The starting design was an 81-residue minibinder directed against a DinB family protein from Saprospirales.

Target sequence: MKAFFLTAVALLFAGAAFTQPLTKADRKAAIKYINWSNKELKKSLKGLTAEQLNWKPGEDRWSPQDCMYHIAFSEGALRGALDQALAAPADPAAKAALEVTDEQVKMMITDRSNPVKTAQPFEPQNTGFKSLEAAKAAFKERRAMLIDLVKKADPDMRNHIVTLPFGKLDAYQFVLFIAGHTNRHTLQIEEVKASPGYPVGK

Starting binder sequence: MEKPYSGDGQVMFIYLEYIFENLKKNPKMTKEQIEYSEELLEIFAETVRKVAAGDEEAKEGITKLFQDIYNYLMKLKEELK

Predicted starting complex, target first:
């Protein structure tokens, strides 16, 4: 009896929670994370010579430039998935069922302990960028658009769902996923720079 | 979160799904091509889940599987021009 009542009361409170609008604090937190992700990438590439940018730690490994091409390419594809989710009908029930936290999303996408070997479309020669400068320009533009999206997003943003093989994220969490994916590859750039044989500048 | 998931595999899935959803906008894409592509995407999603569960065969095969699906979708993109 009491267990059923407590369960019903918990569901009612959970139901009320899934209608919470996106706050100004939420928007500021996401923009801060996006800007931090961008700053860390810029810092990782700052002052690198052409030799350093193109240096690979192994035959099937990426250089810092390769990582930048992948980051810029991925920003476009991931934004496309975000736009598709935002265009789909809101799903408050699916939002209410989510257990993943914002911090868990950031931790999962930046965790490099289980890498998968790169496939052809993510290889730098297949991204379509003609130069490092073109990749940087595309990334800068797409990142500015992501910040603008967060500023202007409908207050019900968290009721829009992205479905992944493991389960679901809300659209706000997917913004964190996009920014965190950039940081995942910034950490990869730092690993390359720390590799034995990495050229000394000049 | 108690179970880590592979960020690389999830990004790979998202990319395949993004390509497929753009292809579906083309009125020349047949029902058979849509259904086959959906089947391929589900096979890939299952493989991502197996990799996260520590399946070594899935880990060794997932990159080739991605490449095969990607090549199929890109061939469709070219044919539907």
């Amino acid at each position: 009896m009491k267990a059923f009542f407590l369960t019903a009361v918990a569901l009612l409170f959970a139901g009320a929670a899934f209608t919470q609008p996106l706050t100004k604090a939420d928007r500021k937190a996401a923009i801060k994370y996006i800007n931090w992700s961008n700053k860390e990438l810029k810092k990782s590439l700052k002052g690198l010579t052409a030799e350093q940018l193109n240096w690979k730690p192994g035959e099937d490994r990426w250089s810092p430039q390769d990582c930048m091409y992948h980051i810029a390419f991925s920003e476009g594809a991931l934004r496309g998935a975000l736009d598709q989710a935002l265009a789909a009908p809101a799903d408050p029930a699916a939002k209410a069922a989510l257990e993943v936290t914002d911090e868990q999303v950031k931790m999962m996408i930046t965790d490099r302990s289980n890498p998968v070997k790169t496939a052809q479309p993510f290889e730098p020669q297949n991204t379509g960028f003609k130069s490092l400068e073109a990749a940087k320009a595309a990334f800068k533009e797409r990142r500015a658009m992501l910040i603008d999206l967060v500023k202007k997003a409908d207050p019900d943003m968290r009721n829009h769902i992205v479905t992944l093989p493991f389960g679901k994220l809300d659209a706000y969490q997917f913004v964190l996923f996009i920014a965190g994916h950039t940081n995942r590859h910034t950490l990869q750039i730092e690993e390359v720079k720390a590799s034995p044989g990495y050229p000394v500048g000049k | 979160m108690e179970k880590p998931y592979s960020g690389d595999g999830q990004v790979m899935f998202i990319y395949l799904e993004y390509i497929f959803e753009n292809l579906k906008k083309n009125p020349k894409m047949t029902k058979e091509q849509i259904e086959y592509s959906e089947e391929l995407l589900e096979i890939f999603a299952e493989t991502v889940r197996k990799v996260a569960a520590g399946d070594e065969e899935a880990k060794e095969g997932i990159t080739k599987l991605f490449q095969d699906i990607y090549n199929y979708l890109m061939k469709l993109k070219e044919e539907l021009k």

Nothing was measured experimentally; all structures and effects on binding were computed.

Binder helix 1 laid V11, I14 and Y15 against a hydrophobic target surface that included F73, L78, F122, F174 and F177. Near the start of that helix, D8 formed a salt bridge with target R184 and a hydrogen bond to the backbone of target V116. Helix 2 rested on the target loop bearing P165 and F166, and helix 3 followed the target loop from V116 to F122. Below, residues belong to the binder unless marked as the target's.

## Round 1: D8Y+F66W

With D8Y+F66W in place, predicted binding fell sharply, and no reliable pose emerged. Tyrosine removed the charge that had paired with target R184, while tryptophan enlarged a helix 3 ring already lying against target A119, P121 and F122. Either could have crowded the interface, and the starting design remained the baseline.

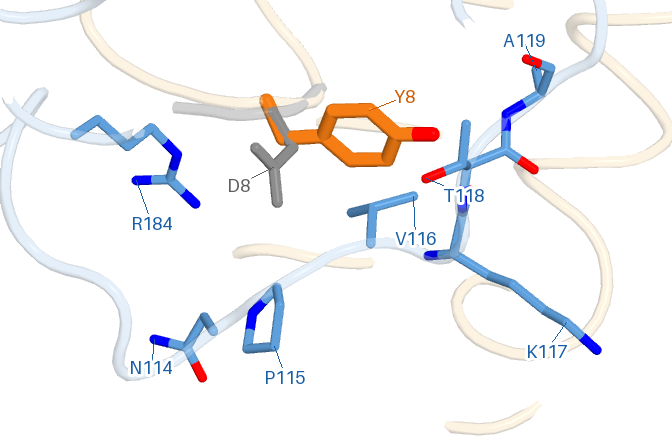
D8Y overlaid on the baseline pose, with the old side chain gray, the new one orange, and target residues including V116 and R184 blue. Each close-up shows one of several predicted models, with close polar atoms joined by dashes; the text follows the consensus of the predictions, so the two can differ.

## Round 2: K3I+Q10L

Swapping in K3I+Q10L gave a design predicted to bind much like the baseline. In the N-terminal loop, K3 had only grazed target M108, whereas I3 met target P115 and V116. In helix 1, L10 kept target F166 and exchanged target L164 for M108, P165 and F177. However, the pose shifted, costing Y5 its packing and D8 its hydrogen bond, which may have offset the gains. Neither mutation was kept.

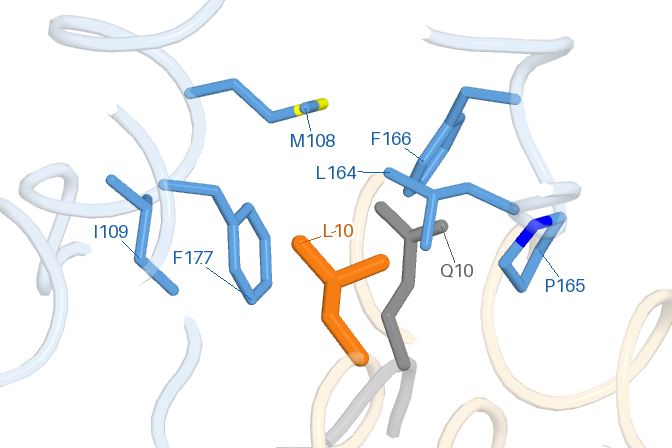
Q10L with target M108, L164, P165, F166 and F177.

## Round 3: Y5I+I62W

The predicted effect of Y5I+I62W was a large loss of affinity. Loop residue Y5 had lain against target M108 and F166, and I62 in helix 3 against target V116. The variant could not be placed with confidence, so crowding by tryptophan was only a possible explanation. The baseline stood.

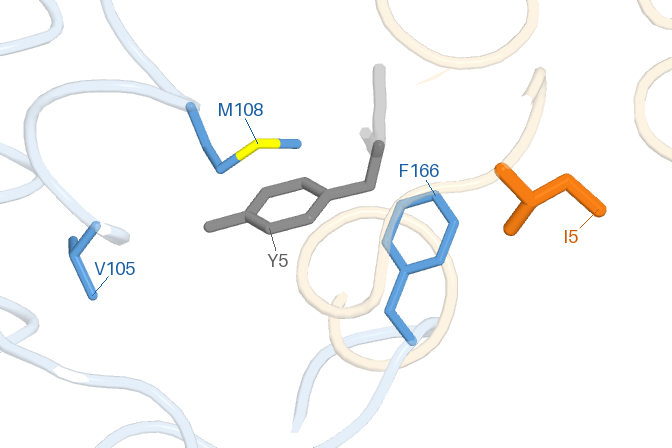
Y5I overlaid on the baseline pose, with target V105, M108 and F166.

## Round 4: P4K+I14V

With P4K+I14V, predicted binding rose, and the variant became the baseline. Loop residue P4 had made no steady contact, and K4 only brushed target F166. In helix 1, I14 had touched target L78, L164, F174 and F177, of which V14 kept only F174. Elsewhere, Q10 gained target M108 and M12 lost target V116. The contacts did not readily explain the gain; a smaller side chain or a freer loop may have let the helix settle better.

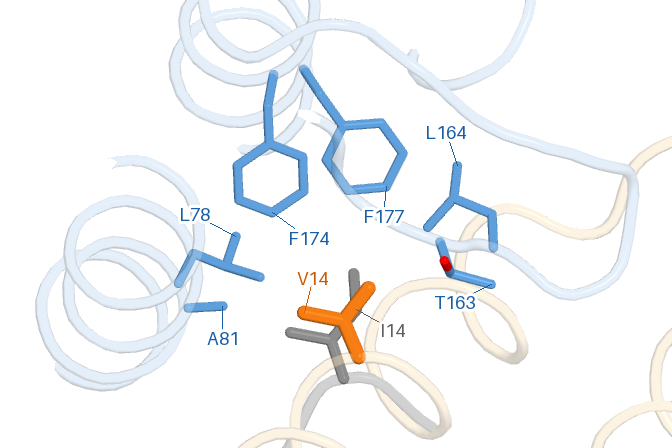
I14V with target L78, L164, F174 and F177.

## Round 5: K4L+Y15T

Introducing K4L+Y15T produced a much weaker predicted binder, which was set aside. L4 settled against target F166, but T15 in helix 1 reached only target F122, where tyrosine had also covered target A77 and P121. V11 lost target F122 as well. Threonine was probably too short for this nonpolar patch, although its effect was not isolated.

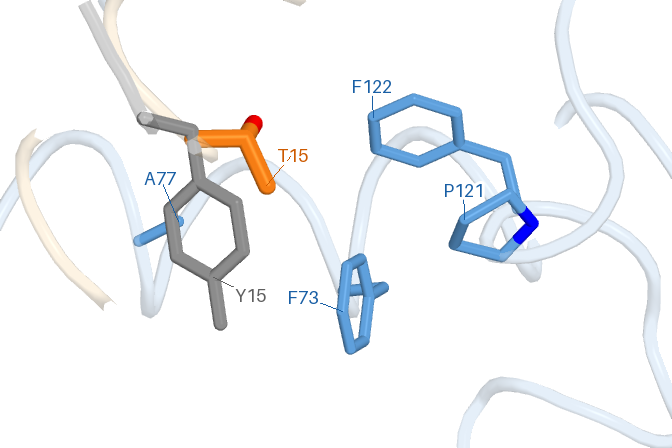
Y15T with target F73, A77, P121 and F122.

## Round 6: D8A+Y70W

The prediction for D8A+Y70W was a steep drop in affinity, with no dependable pose, so the baseline held. Alanine could reproduce neither the salt bridge to target R184 nor the side-chain hydrogen bond to target V116. Tryptophan added bulk in helix 3, where Y70 had touched target P121. Either mutation could have been responsible.

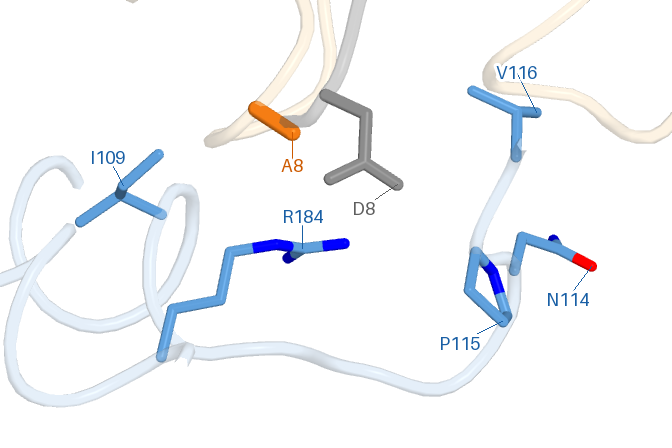
D8A overlaid on the baseline pose, with target N114, P115, V116 and R184.

## Round 7: Y5I+Q67W

With Y5I+Q67W in place, predicted binding stayed level, and the pair was not carried forward. I5 preserved the contacts with target M108 and F166. In helix 3, W67 traded a hydrogen bond to the backbone of target Q120 for packing along target A119, Q120 and P121, apparently an even exchange. The tolerance of Y5I here suggested that I62W had been the greater liability in round 3, though the backgrounds differed.

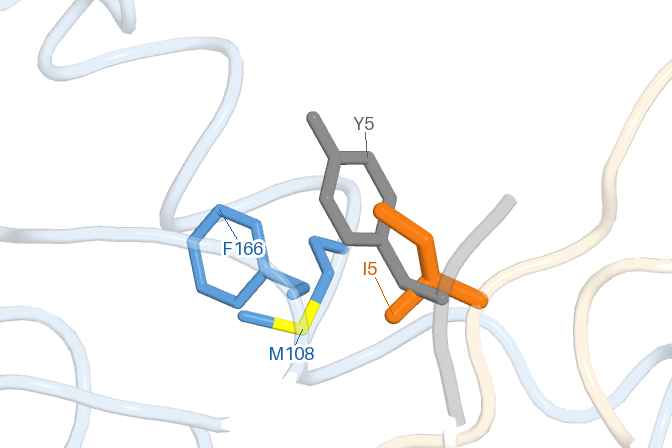
Y5I with target M108 and F166.

## Round 8: S6N+Q10M

Swapping in S6N+Q10M yielded a stronger predicted binder, which became the baseline. Loop residue S6 had scarcely reached target F166, whereas N6 hydrogen-bonded to the backbone of target N114. M10 retained glutamine's contacts with target M108, F166 and F177 and added target I109. K59 also gained a hydrogen bond to target N114, and Y15 met target F73. Flexible, nonpolar methionine plausibly suited its hydrophobic pocket better than an amide did, but the credit could not be divided between the mutations.

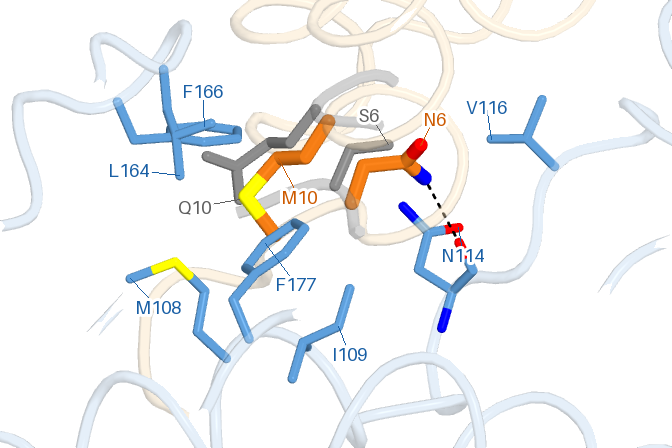
S6N+Q10M with target M108, I109, N114, F166 and F177.

## Round 9: V48R+R49I

The computed outcome of V48R+R49I was a large loss of affinity, and both mutations were dropped. The original helix 2 residues had lain against target P165 and F166, with R49 hydrogen-bonding to the proline's backbone. R48 kept only target P165, I49 hardly reached it, and Y5 and N6 lost their baseline contacts. Arginine apparently could not do the same job from the neighboring position, which points in a different direction around the helix.

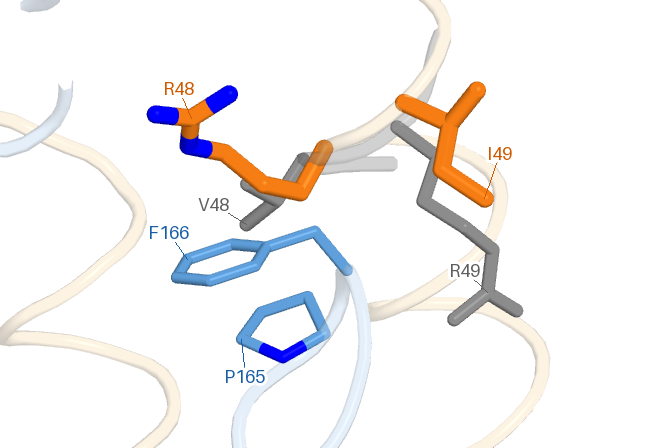
V48R+R49I with target P165 and F166.

## Round 10: D8P+I62L

With D8P+I62L, modelled binding was about unchanged, and the baseline was retained. L62 touched target V116 as isoleucine had. P8 gave up the salt bridge and hydrogen bond but stayed against target V116 and R184, so those polar interactions were not indispensable here. Proline often fits well at the start of a helix, which may have compensated.

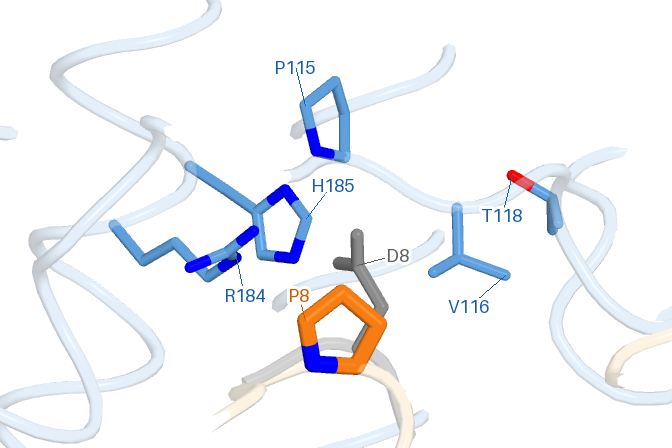
D8P with target V116, T118 and R184.

## Round 11: V11W+T63F

Introducing V11W+T63F left a far weaker predicted binder, which was discarded. V11 had sat against target F177 and H181; W11 lost the former and reached target H70 and F122. In helix 3, F63 replaced a hydrogen bond to the backbone of target K117 with packing along target T118 to Q120. The large rings found new neighbors, but possibly at the expense of a close fit.

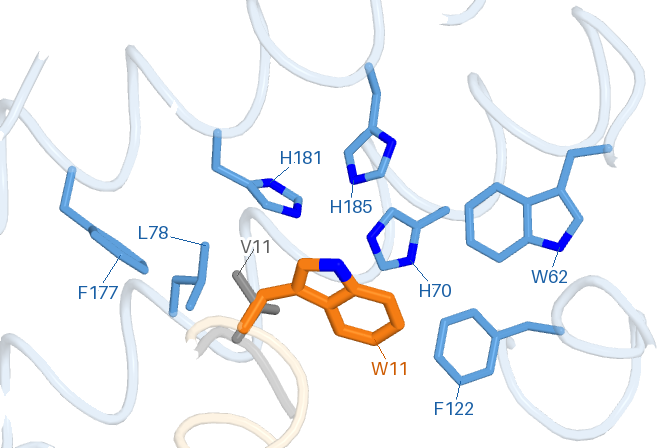
V11W with target H70, F122, F177 and H181.

## Round 12: K4R+I62V

For K4R+I62V, the prediction was much lower affinity, leaving the baseline in place. K4 had no persistent contact in this baseline, and R4 merely skimmed target F166. V62 still touched target V116, as I62 had. The contacts did not explain so large an effect from two conservative mutations.

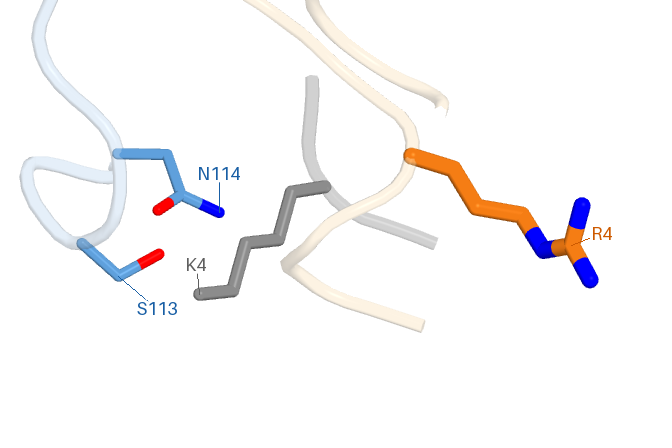
K4R with target S113 and N114.

## Round 13: Y5M+T63D

With Y5M+T63D in place, predicted binding fell, and the pair was rejected. M5 maintained the packing against target M108 and F166. D63 lost threonine's hydrogen bond to the backbone of target K117 and made only glancing contact with target K117 and A119, making it the likelier cause.

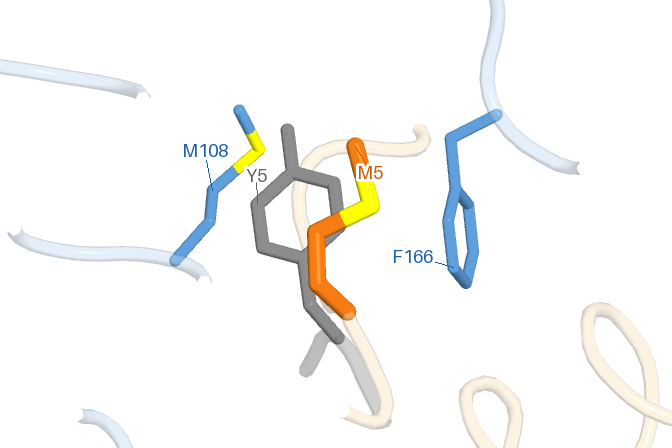
Y5M with target M108 and F166.

## Round 14: M10R+V11M

Swapping in M10R+V11M gave a much weaker predicted binder, so the baseline stood. R10 hydrogen-bonded to the backbone of target M108 and D111, but kept only target F166 among methionine's packing partners and brought a positive charge near target R184. M11 exchanged target F177 for S74 and L78, while Y5 and N6 lost their baseline contacts. Charge repulsion and poorer hydrophobic packing may both have contributed.

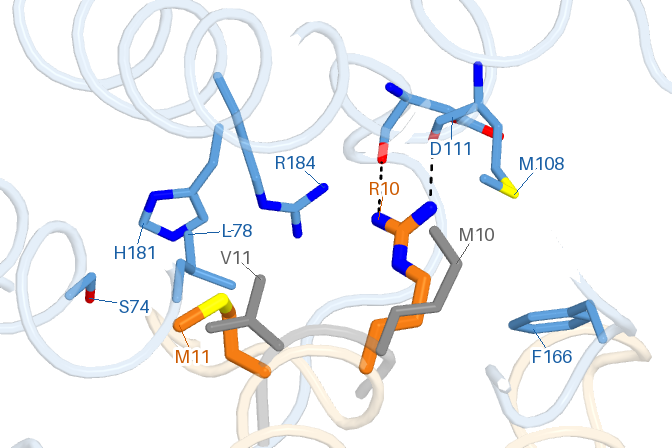
M10R+V11M with target S74, L78, M108, D111, F166 and R184.

## Round 15: D8N+E21M

The expected effect of D8N+E21M was a loss of affinity, and neither mutation was kept. N8 still touched target R184, but without the salt bridge or the hydrogen bond to target V116. Farther along helix 1, M21 leaned on target Q84, which E21 had only grazed. Y5 moved to target P115 and V116, and N6 lost its hydrogen bond. Unlike proline, asparagine may have offered nothing in return for the missing charge.

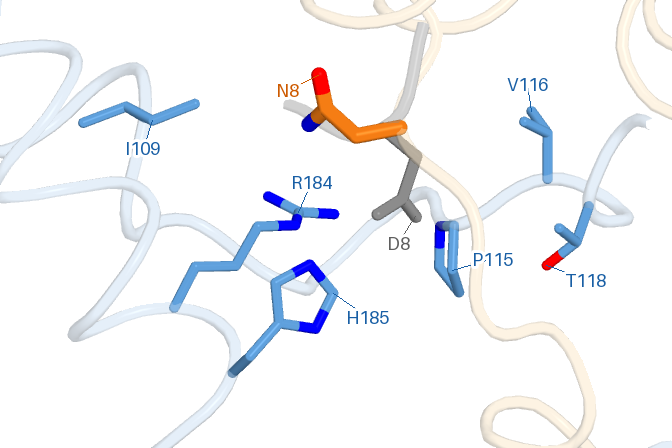
D8N with target V116, T118 and R184.

## Round 16: Y5L+M10F

With Y5L+M10F, predicted binding fell steeply, and the baseline was unchanged. L5 left target M108 and F166 for faint contacts elsewhere. F10 kept target M108, F166 and F177 but lost target I109, and D8 lost its hydrogen bond to target V116. A rigid ring may have fitted the pocket less well than methionine, though the displaced loop residue could also have accounted for the result.

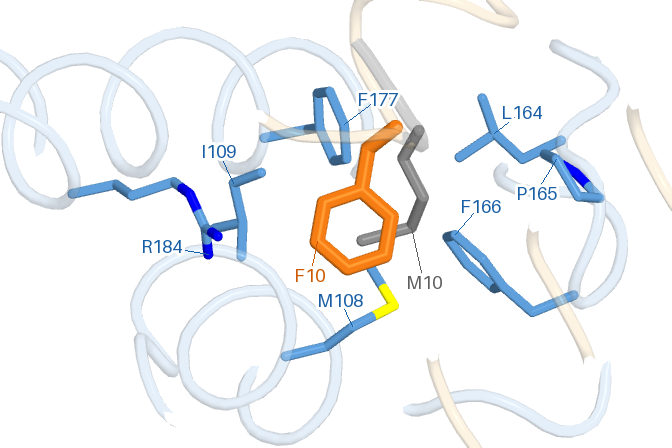
M10F with target M108, I109, F166 and F177.

## The resulting design

The best design overall was that of round 8, which carried P4K+S6N+Q10M+I14V. It was predicted to bind far better than the start, through a confidently modelled interface.

Final binder sequence: MEKKYNGDGMVMFVYLEYIFENLKKNPKMTKEQIEYSEELLEIFAETVRKVAAGDEEAKEGITKLFQDIYNYLMKLKEELK

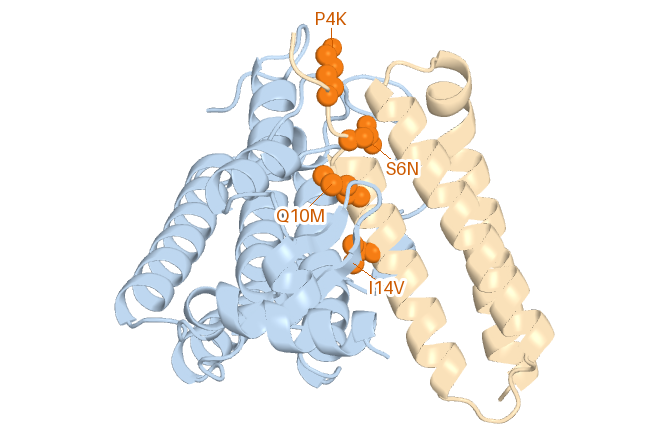
The final complex, with the target pale blue, the binder pale orange and the side chains that differ from the start as orange spheres.

## What the predictions favored

Because mutations came in pairs, preferences at single positions remained inferences. On helix 1, the predictions favored a flexible nonpolar residue at position 10, among target M108, I109, F166 and F177. They also favored compact valines at 11 and 14, and an aromatic ring at 15 across target F73, A77 and F122. Nonpolar side chains at 5 and 48 covered target F166, with isoleucine tolerated in place of Y5.

Polar contacts bordered this core: N6 with target N114, D8 with target V116 and R184, R49 with target P165, and T63 with target K117. Most were hydrogen bonds to the backbone of target loops. Of the replacements for D8, only proline appeared in a variant that held level, as did only leucine among those for I62.

Features to avoid, judging by the weaker predicted binders, were a positive charge or rigid ring at position 10, extra bulk at 11, a short side chain at 15, a change in size at 62, and loss of the hydrogen bonds from 49 and 63. Overall, the predictions favored moderately sized hydrophobic side chains at the center of the site, edged by polar groups that engaged the target's loops.